Substitutions in a nanobody against a ferredoxin

The most distinctive residue of this site is a cysteine in a loop of the target. The target is a ferredoxin from an unclassified Bacteroidota bacterium, and ferredoxins are small proteins that typically use cysteines to hold iron-sulfur clusters. The binder is a nanobody, a single antibody domain that reaches its target mainly through three loops, CDR1, CDR2 and CDR3.

Target sequence: MVRIIFQRAKCIGCGSCVEVAPDRWKMNNLDGKSILIDAKGKKGFFTIELTDDEYQENKEAESICPMHIIRVEKY

Starting binder sequence: QVKLEESGGGSVQAGGSLRLSCAASGHLTSFSVMGWFRQVPGKEREGVARISSVNSITWYADSVRDRFTISQDNAKNTVYLQMNSLKLEDTAIYYCTLVEVIDPETGDYEEVWGQGTQVTVSS

Predicted structure:
């Protein structure tokens, strides 16, 4: 199982995560920040739990994010 | 301390083209995202296009994709927005924006806005 944790408030809108993981990330037209698709938001963090199929793409998104606000964990 | 100078706005007939420019001056760090938002008075502003200085990754709003092109000239710290096939709904005030990373470990960044330039598309 994979958990993705995203602190959206600190996103600067560079689009790197959408480039490497377009099936899980998209841009919000209104504020220019990334959306973690289907994630649940609580206290400024957006979280989703997935099967291992998306691990590698989202691990790339974690590493390429310049703000280091994406965390991808296996559990 | 960073300032943005916008130019290139104006009036054009539908189907026409305009090119916006935004020059950043002052002390810039190595990582920034530049681009445009637009706002019709009385409505929420919306993102139009952005470009990252690090890897030149671009993003476009769906409403302008394939019609607008953002590019950068890093030697001049300038970004350009080429707006083609303009429509009445593109009429807005266009604001250049710059987001500059201050501290990636704390996630601190600074956001700077230009003065805005009017783009008016008429039939």
């Amino acid at each position: 199982m994979v958990r993705i944790i995203f602190q959206r408030a600190k996103c600067i809108g560079c689009g790197s995560c959408v480039e490497v993981a377009p099936d899980r990330w998209k841009m919000n037209n209104l504020d220019g920040k990334s959306i973690l698709i289907d994630a649940k938001g609580k206290k400024g963090f957006f979280t989703i739990e997935l099967t291992d199929d998306e691990y590698q793409e989202n691990k790339e998104a974690e590493s390429i994010c310049p703000m280091h606000i994406i965390r991808v964990e296996k559990y | 301390q960073v300032k943005l100078e916008e130019s290139g706005g104006g009036s054009v007939q539908a189907g026409g083209s305009l090119r916006l420019s935004c020059a950043a001056s002052g002390h810039l760090t190595s990582f920034s995202v530049m681009g445009w938002f637009r706002q019709v008075p009385g409505k929420e502003r919306e993102g139009v296009a952005r470009i990252s200085s690090v890897n030149s990754i671009t993003w476009y709003a769906d409403s302008v994709r394939d019609r607008f092109t953002i590019s950068q000239d890093n030697a001049k710290n300038t970004v350009y927005l080429q707006m083609n096939s303009l429509k009445l709904e593109d009429t807005a005030i266009y604001y250049c924006t710059l987001v500059e990373v201050i501290d990636p470990e704390t996630g601190d960044y600074e956001e700077v806005w230009g003065q805005g330039t009017q783009v008016t598309v008429s039939s």

The cysteine is target C14, in a loop with I12, G13 and G15. Around it the target offers positive charge at K10 and K33, negative charge at E19, and greasy side chains such as M27, P66 and M67. Residues are numbered sequentially along each chain, not by an antibody scheme. All structures and binding outcomes here are computed by a predictive model, not measured in a laboratory. The model cannot place the starting binder on the target with confidence. Each mutant is compared with the template, the best-ranked design so far.

The first mutant carries two CDR3 substitutions, P to F at position 104 and Y to D at position 109. If I had to sum up the pair's predicted effect in a word, it'd be worse. Neither the old nor the new residues have a trustworthy placement, so contacts explain nothing. One possible reason is that aspartate gives up tyrosine's aromatic ring for a small negative charge. The template stays as it was.

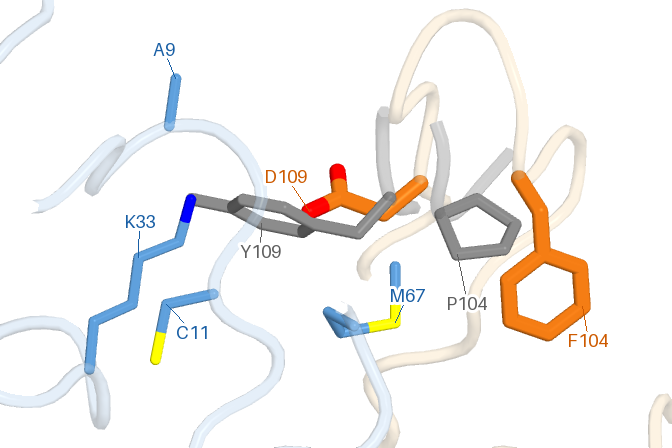
Y109D and P104F, with the old binder laid onto the new pose: old side chains gray, new ones orange, and target A9, C11, K33 and M67 blue. In every panel, a dashed line is a polar contact in that particular model; some don't hold up in repeat predictions, and the text doesn't count them.

The next mutant combines G to S at position 107 with Y to I at position 109, both in CDR3. Benchmarked against the template, it is predicted to rank about equally for binding. Both residues remain without a reliable placement, before and after, so the model gives no structural reason for the tie. The template is kept.

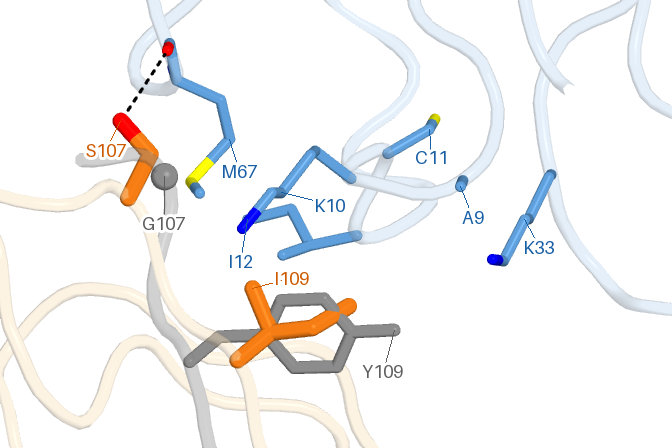
Y109I and G107S, with target A9, K10, C11, I12, K33 and M67.

Now Y to W at position 109 is tried alone. Once it is adopted, the binder is predicted to hold the target more loosely. Tryptophan keeps an aromatic ring but is bulkier and lacks tyrosine's hydroxyl, and either difference might matter. With no dependable pose on either side, that is only a guess. The template does not change.

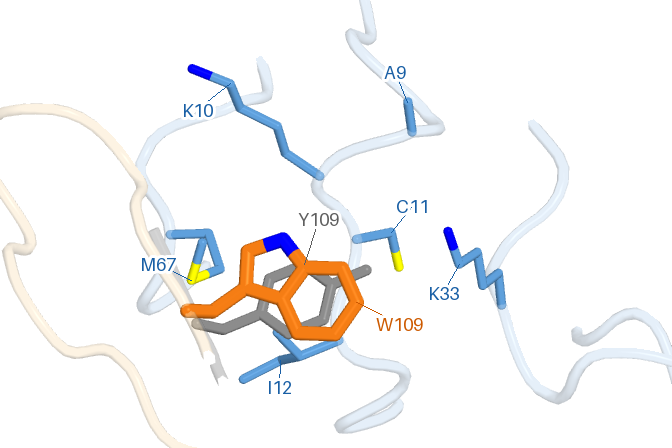
Y109W, with target A9, K10, C11, I12, K33 and M67.

The following mutant pairs I to K at position 57, in CDR2, with P to T at position 104, in CDR3. In this model, the pair appears to leave the binder worse at binding the target. Lysine replaces a greasy side chain with a charged one, which may be costly, but the two changes come together and neither residue is confidently placed. The template remains.

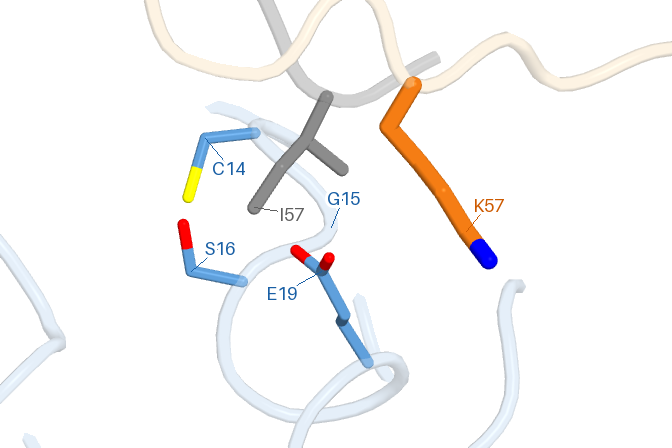
I57K, with target C14, G15, S16 and E19.

A single CDR3 substitution comes next, G to P at position 107. The binder bearing it is predicted to stick to the target better than the template does. The complex now has a confident pose, in which P107 packs against target K10, M67 and I69, and its backbone hydrogen-bonds to K10. Glycine has no side chain to pack, so proline's added bulk may be what helps. This mutant becomes the template.

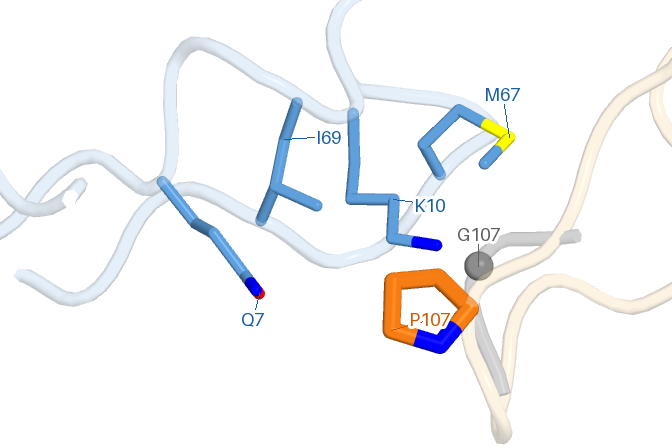
G107P, with target Q7, K10, M67 and I69.

In CDR2, I to Q at position 57 is tested alone. In simulations of the complex, this mutant is predicted to bind less favorably than the template. I57 had packed against target G15, S16 and E19, and Q57 has no confident placement. Glutamine is polar, so it probably makes a poorer packing partner than isoleucine. The template is retained.

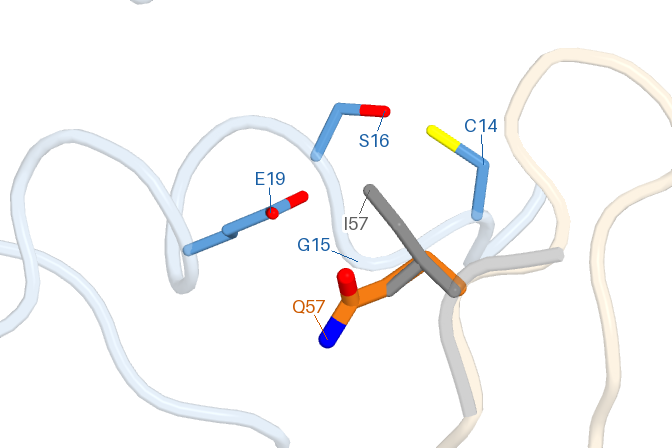
I57Q, with target C14, G15, S16 and E19.

Two substitutions follow, S to F at position 52 in CDR2 and D to S at position 108 in CDR3. If I had to sum up their predicted effect in a word, it'd be better. The S52 side chain had hydrogen-bonded to the backbone of target C14, whereas F52 packs against C14 and P66. D108 had only grazed K10 and M67, and S108 grazes M67 alone. Binder N55 also loses a hydrogen bond to target S16. The larger greasy surface of phenylalanine may outweigh the lost hydrogen bonds, though the two changes are not separated. Both are carried forward.

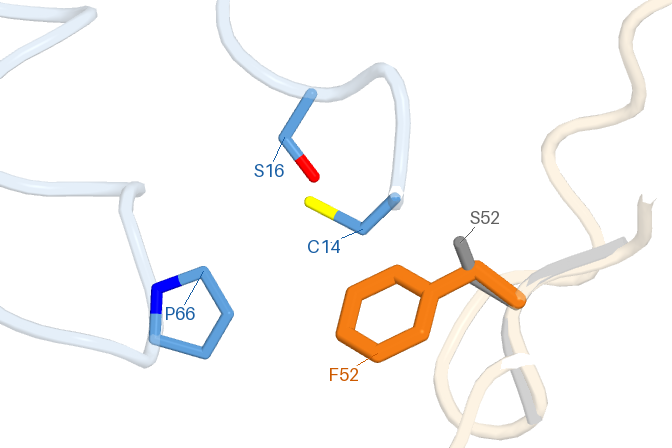
S52F, with target C14, S16 and P66.

Position 57 is tried again, this time I to A. Benchmarked against the template, this mutant is predicted to rank far lower for binding. I57 had packed against target G15, S16 and E19, while A57 cannot be placed with confidence. Alanine is greasy but small, so it may simply leave too little surface to pack. The template stands.

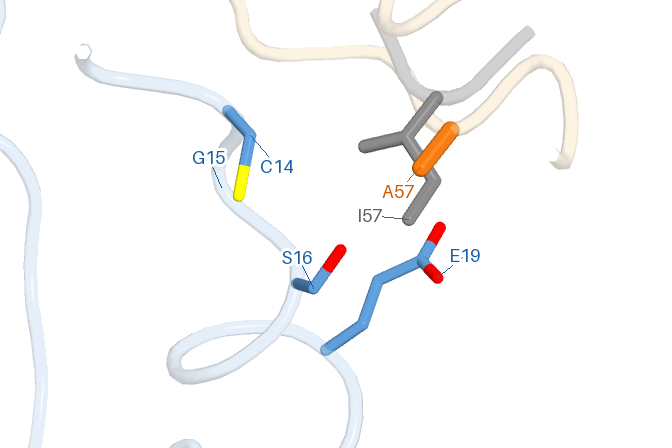
I57A, with target C14, G15, S16 and E19.

The next pair is P to E at position 104 and Y to N at position 109, both in CDR3. Once both are adopted, the binder is predicted to hold the target far more loosely. P104 had packed against target M67 and H68. Y109 had packed against K10, I12 and M67 and hydrogen-bonded to K33. Neither replacement has a reliable position. Asparagine lacks the aromatic ring, a plausible part of the loss, but the glutamate may share the blame. The template is unchanged.

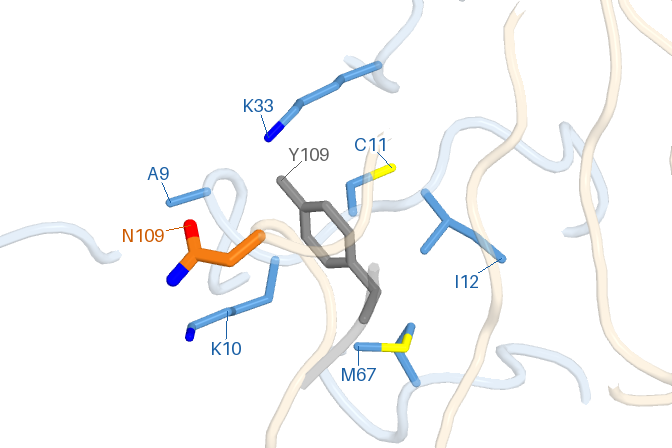
Y109N, laid onto the earlier design's pose, with target A9, K10, C11, I12, K33 and M67.

V to T at position 99 and P to R at position 107 come together in CDR3. In this model, they appear to leave the binder about as good at binding the target as before. T99 packs against target I12, just as V99 did. R107 still packs against K10 and I69, but gives up M67 and the backbone hydrogen bond to K10. Its side chain hydrogen-bonds instead to Q7 and to the backbone of H68, while binder E105 loses its own hydrogen bond to H68. Gains and losses may roughly cancel. The template is kept.

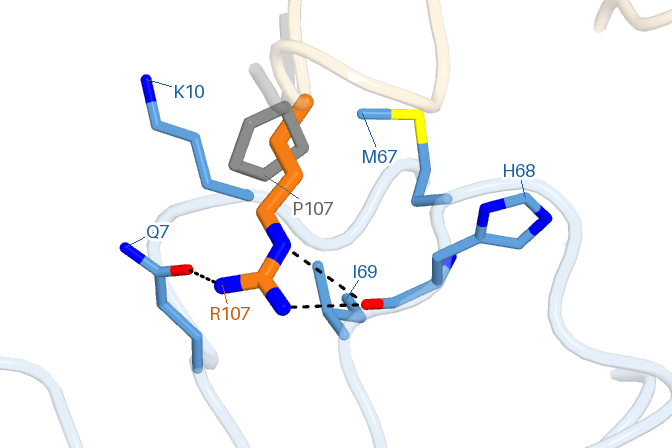
P107R, with target Q7, K10, M67, H68 and I69.

Another pair joins N to D at position 55, in CDR2, with V to L at position 101, in CDR3. The binder bearing both is predicted to stick to the target far worse than the template does. N55 had only brushed target S16, and V101 had packed against M67. Neither new residue has a confident placement. Aspartate's negative charge or leucine's extra length could be at fault, and nothing here tells them apart. The template holds.

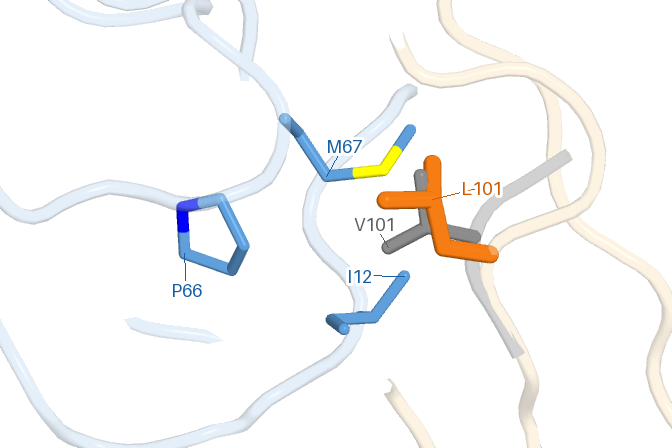
V101L, with target I12, P66 and M67.

CDR1 is changed for the first time, V to Y at position 33, along with P to A at position 107 in CDR3. In simulations of the complex, this mutant is predicted to bind far less favorably than the template. V33 had packed against target I12, G13 and C14, and P107 against K10, M67 and I69, with a backbone hydrogen bond to K10. The new pose is not trustworthy. Tyrosine may be too bulky for V33's place and alanine too small for P107's, but their effects stay entangled. The template is retained.

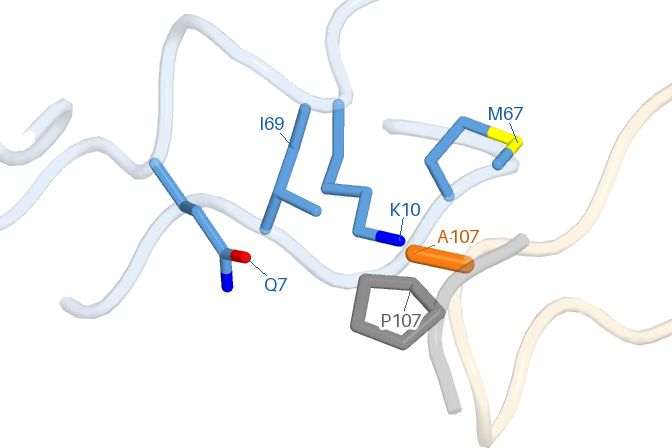
P107A, with target Q7, K10, M67 and I69.

The next mutant has I to H at position 57 and P to I at position 104. If I had to sum up the predicted result, it'd be far worse. I57 had packed against target G15, S16 and E19, and P104 against M67 and H68. Neither replacement is reliably placed. Histidine is more polar than isoleucine, which may weaken the packing, but the change at 104 could contribute too. The template does not move.

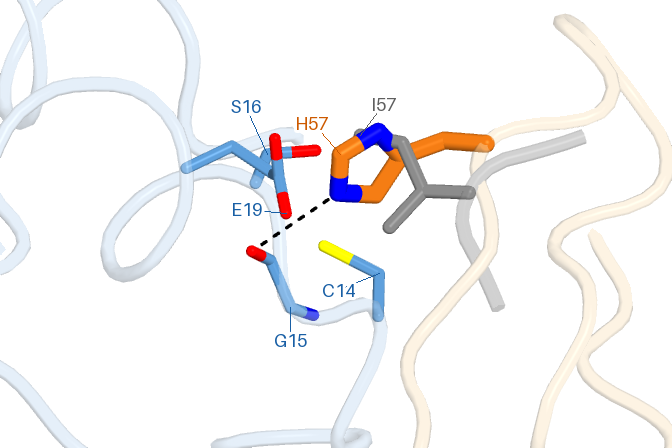
I57H, with target C14, G15, S16 and E19.

F to M at position 52 is combined with P to A at position 104. Benchmarked against the template, the pair is predicted to rank lower for binding. M52 still packs against target C14 and P66, and A104 still packs against M67 and H68. The one listed loss is the packing of binder V33 against G13. Methionine has no aromatic ring and alanine is smaller than proline, so the same contacts may be worth less. The template stays.

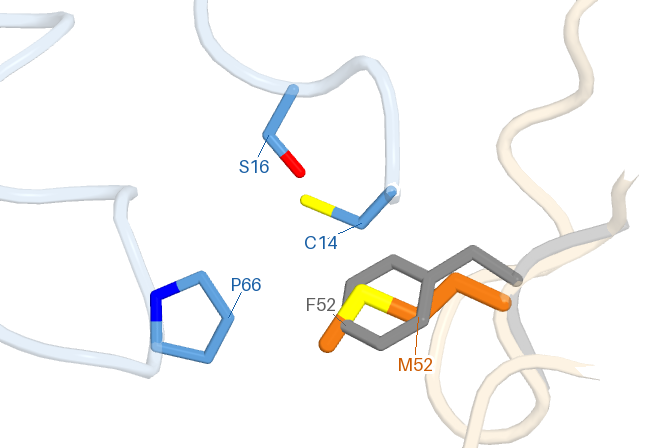
F52M, with target C14, S16 and P66.

P to L at position 104 and P to Y at position 107 are introduced together. Once they are adopted, the binder is predicted to hold the target about as before. L104 keeps M67 but drops H68. Y107 still packs against K10, M67 and I69 but loses the backbone hydrogen bond to K10. Elsewhere, binder N55 gains a hydrogen bond to target S16 and V101 packs against I12. In exchange, F31 loses P66, E105 its hydrogen bond to H68, and Y109 its packing on M67. The trades may balance out. The template is kept.

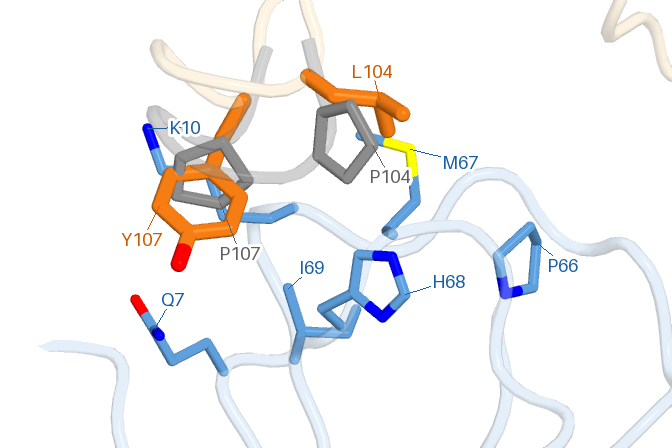
P107Y and P104L, with target Q7, K10, P66, M67, H68 and I69.

In CDR2, R to G at position 50 is tested alone. In this model, it appears to leave the binder about equally good at binding the target. R50 had packed against target G32, and G50 makes no steady contact. Binder W59, however, now packs against G32 and hydrogen-bonds to the backbone of G13, which may compensate. The template is unchanged.

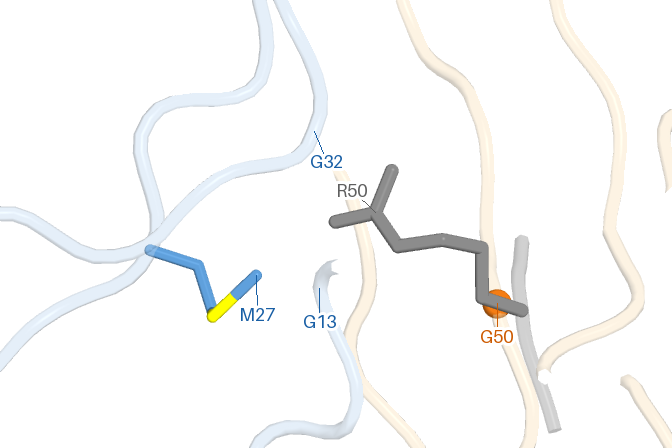
R50G, with target G13, M27 and G32.

A single CDR1 substitution follows, F to I at position 31. The binder bearing it is predicted to stick to the target better than the template does. Yet the contact shrinks: F31 had packed against target P66, and I31 only grazes it. The listed contacts do not explain the gain. I31 is carried forward.

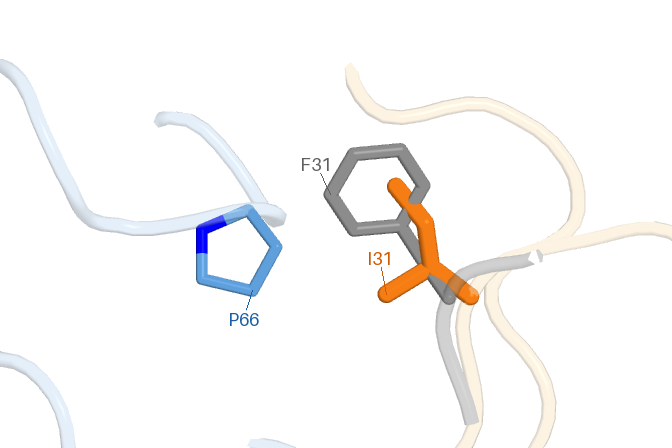
F31I, with target P66.

Two CDR2 substitutions arrive together, I to L at position 57 and W to I at position 59. In simulations of the complex, this mutant is predicted to bind more favorably than the template. L57 packs against target G15 and E19, no longer S16. W59 had packed against M27 and N29, and I59 packs against M27 and C14. Binder R50 and the backbone of G47 gain hydrogen bonds to N29, while V33 loses G13. Swapping tryptophan for the smaller isoleucine may open access to N29. This mutant becomes the template.

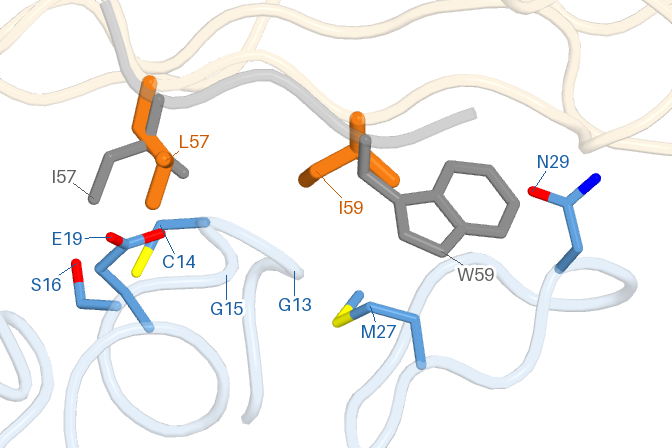
I57L and W59I, with target G13, C14, G15, S16, E19, M27 and N29.

Finally for position 57, L goes back to I while I59 stays. If I had to sum up the predicted effect in a word, it'd be neutral. I57 regains target S16 alongside G15 and E19, with no clear benefit. The two side chains are similar in size and greasiness, so either seems to serve. This also hints that I59 brought most of the preceding gain. The template keeps L57.

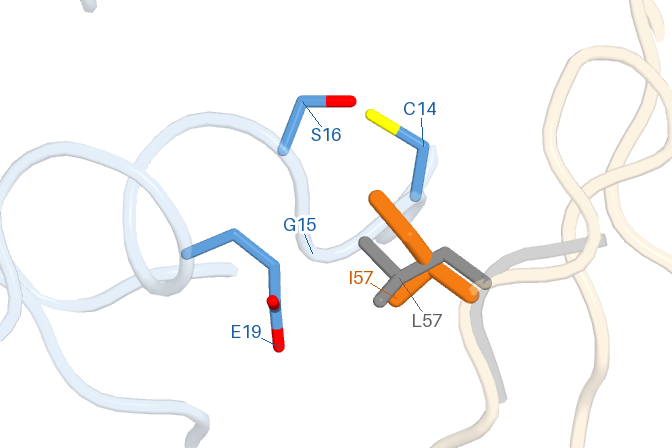
L57I, with target C14, G15, S16 and E19.

The overall best is therefore the mutant with L57 and I59, which also carries I31, F52, P107 and S108. It is predicted to rank far better than the starting binder, and its modelled interface is confident.

Final binder sequence: QVKLEESGGGSVQAGGSLRLSCAASGHLTSISVMGWFRQVPGKEREGVARIFSVNSLTIYADSVRDRFTISQDNAKNTVYLQMNSLKLEDTAIYYCTLVEVIDPETPSYEEVWGQGTQVTVSS

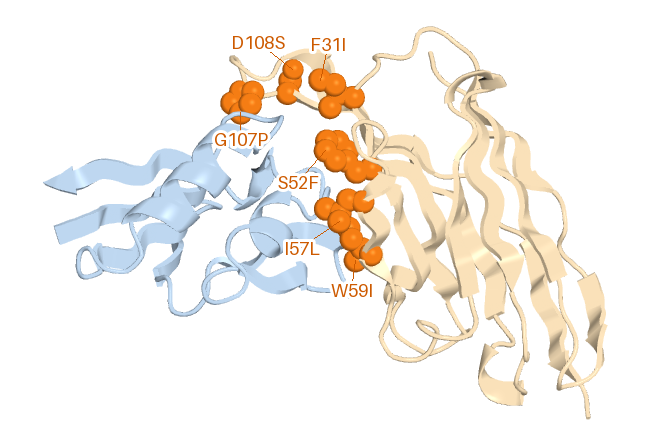
The whole final complex, target pale blue and binder pale orange, with the side chains that differ from the start as orange spheres.

What does this target want from a binder? Around the cysteine loop, the predictions favor greasy side chains of fitting size. Position 57 needs isoleucine or leucine against G15 and E19; alanine and glutamine each fail alone, and lysine and histidine fare badly in pairs. Position 59 appears to suit isoleucine better than tryptophan. Phenylalanine at 52 looks useful against C14 and P66, though it was never tested apart from other changes. Valine at 33 packs against I12 and C14, and tyrosine there is a doubtful choice.

On the CDR3 side, tyrosine at 109 packs against K10, I12 and M67 and hydrogen-bonds to K33. Tryptophan is predicted to be worse, and aspartate and asparagine belong to losing pairs, although isoleucine came out even in a pair. Position 107 favors proline over glycine; arginine and tyrosine held level in pairs, while alanine sat in a poor one. Proline at 104 is a sensible default against M67 and H68, since no pair that replaced it improved the prediction. Position 31 favors isoleucine over phenylalanine, for reasons the contacts leave open. Above all, the predictions advise against trading the greasy residue at 57 for a small or polar one.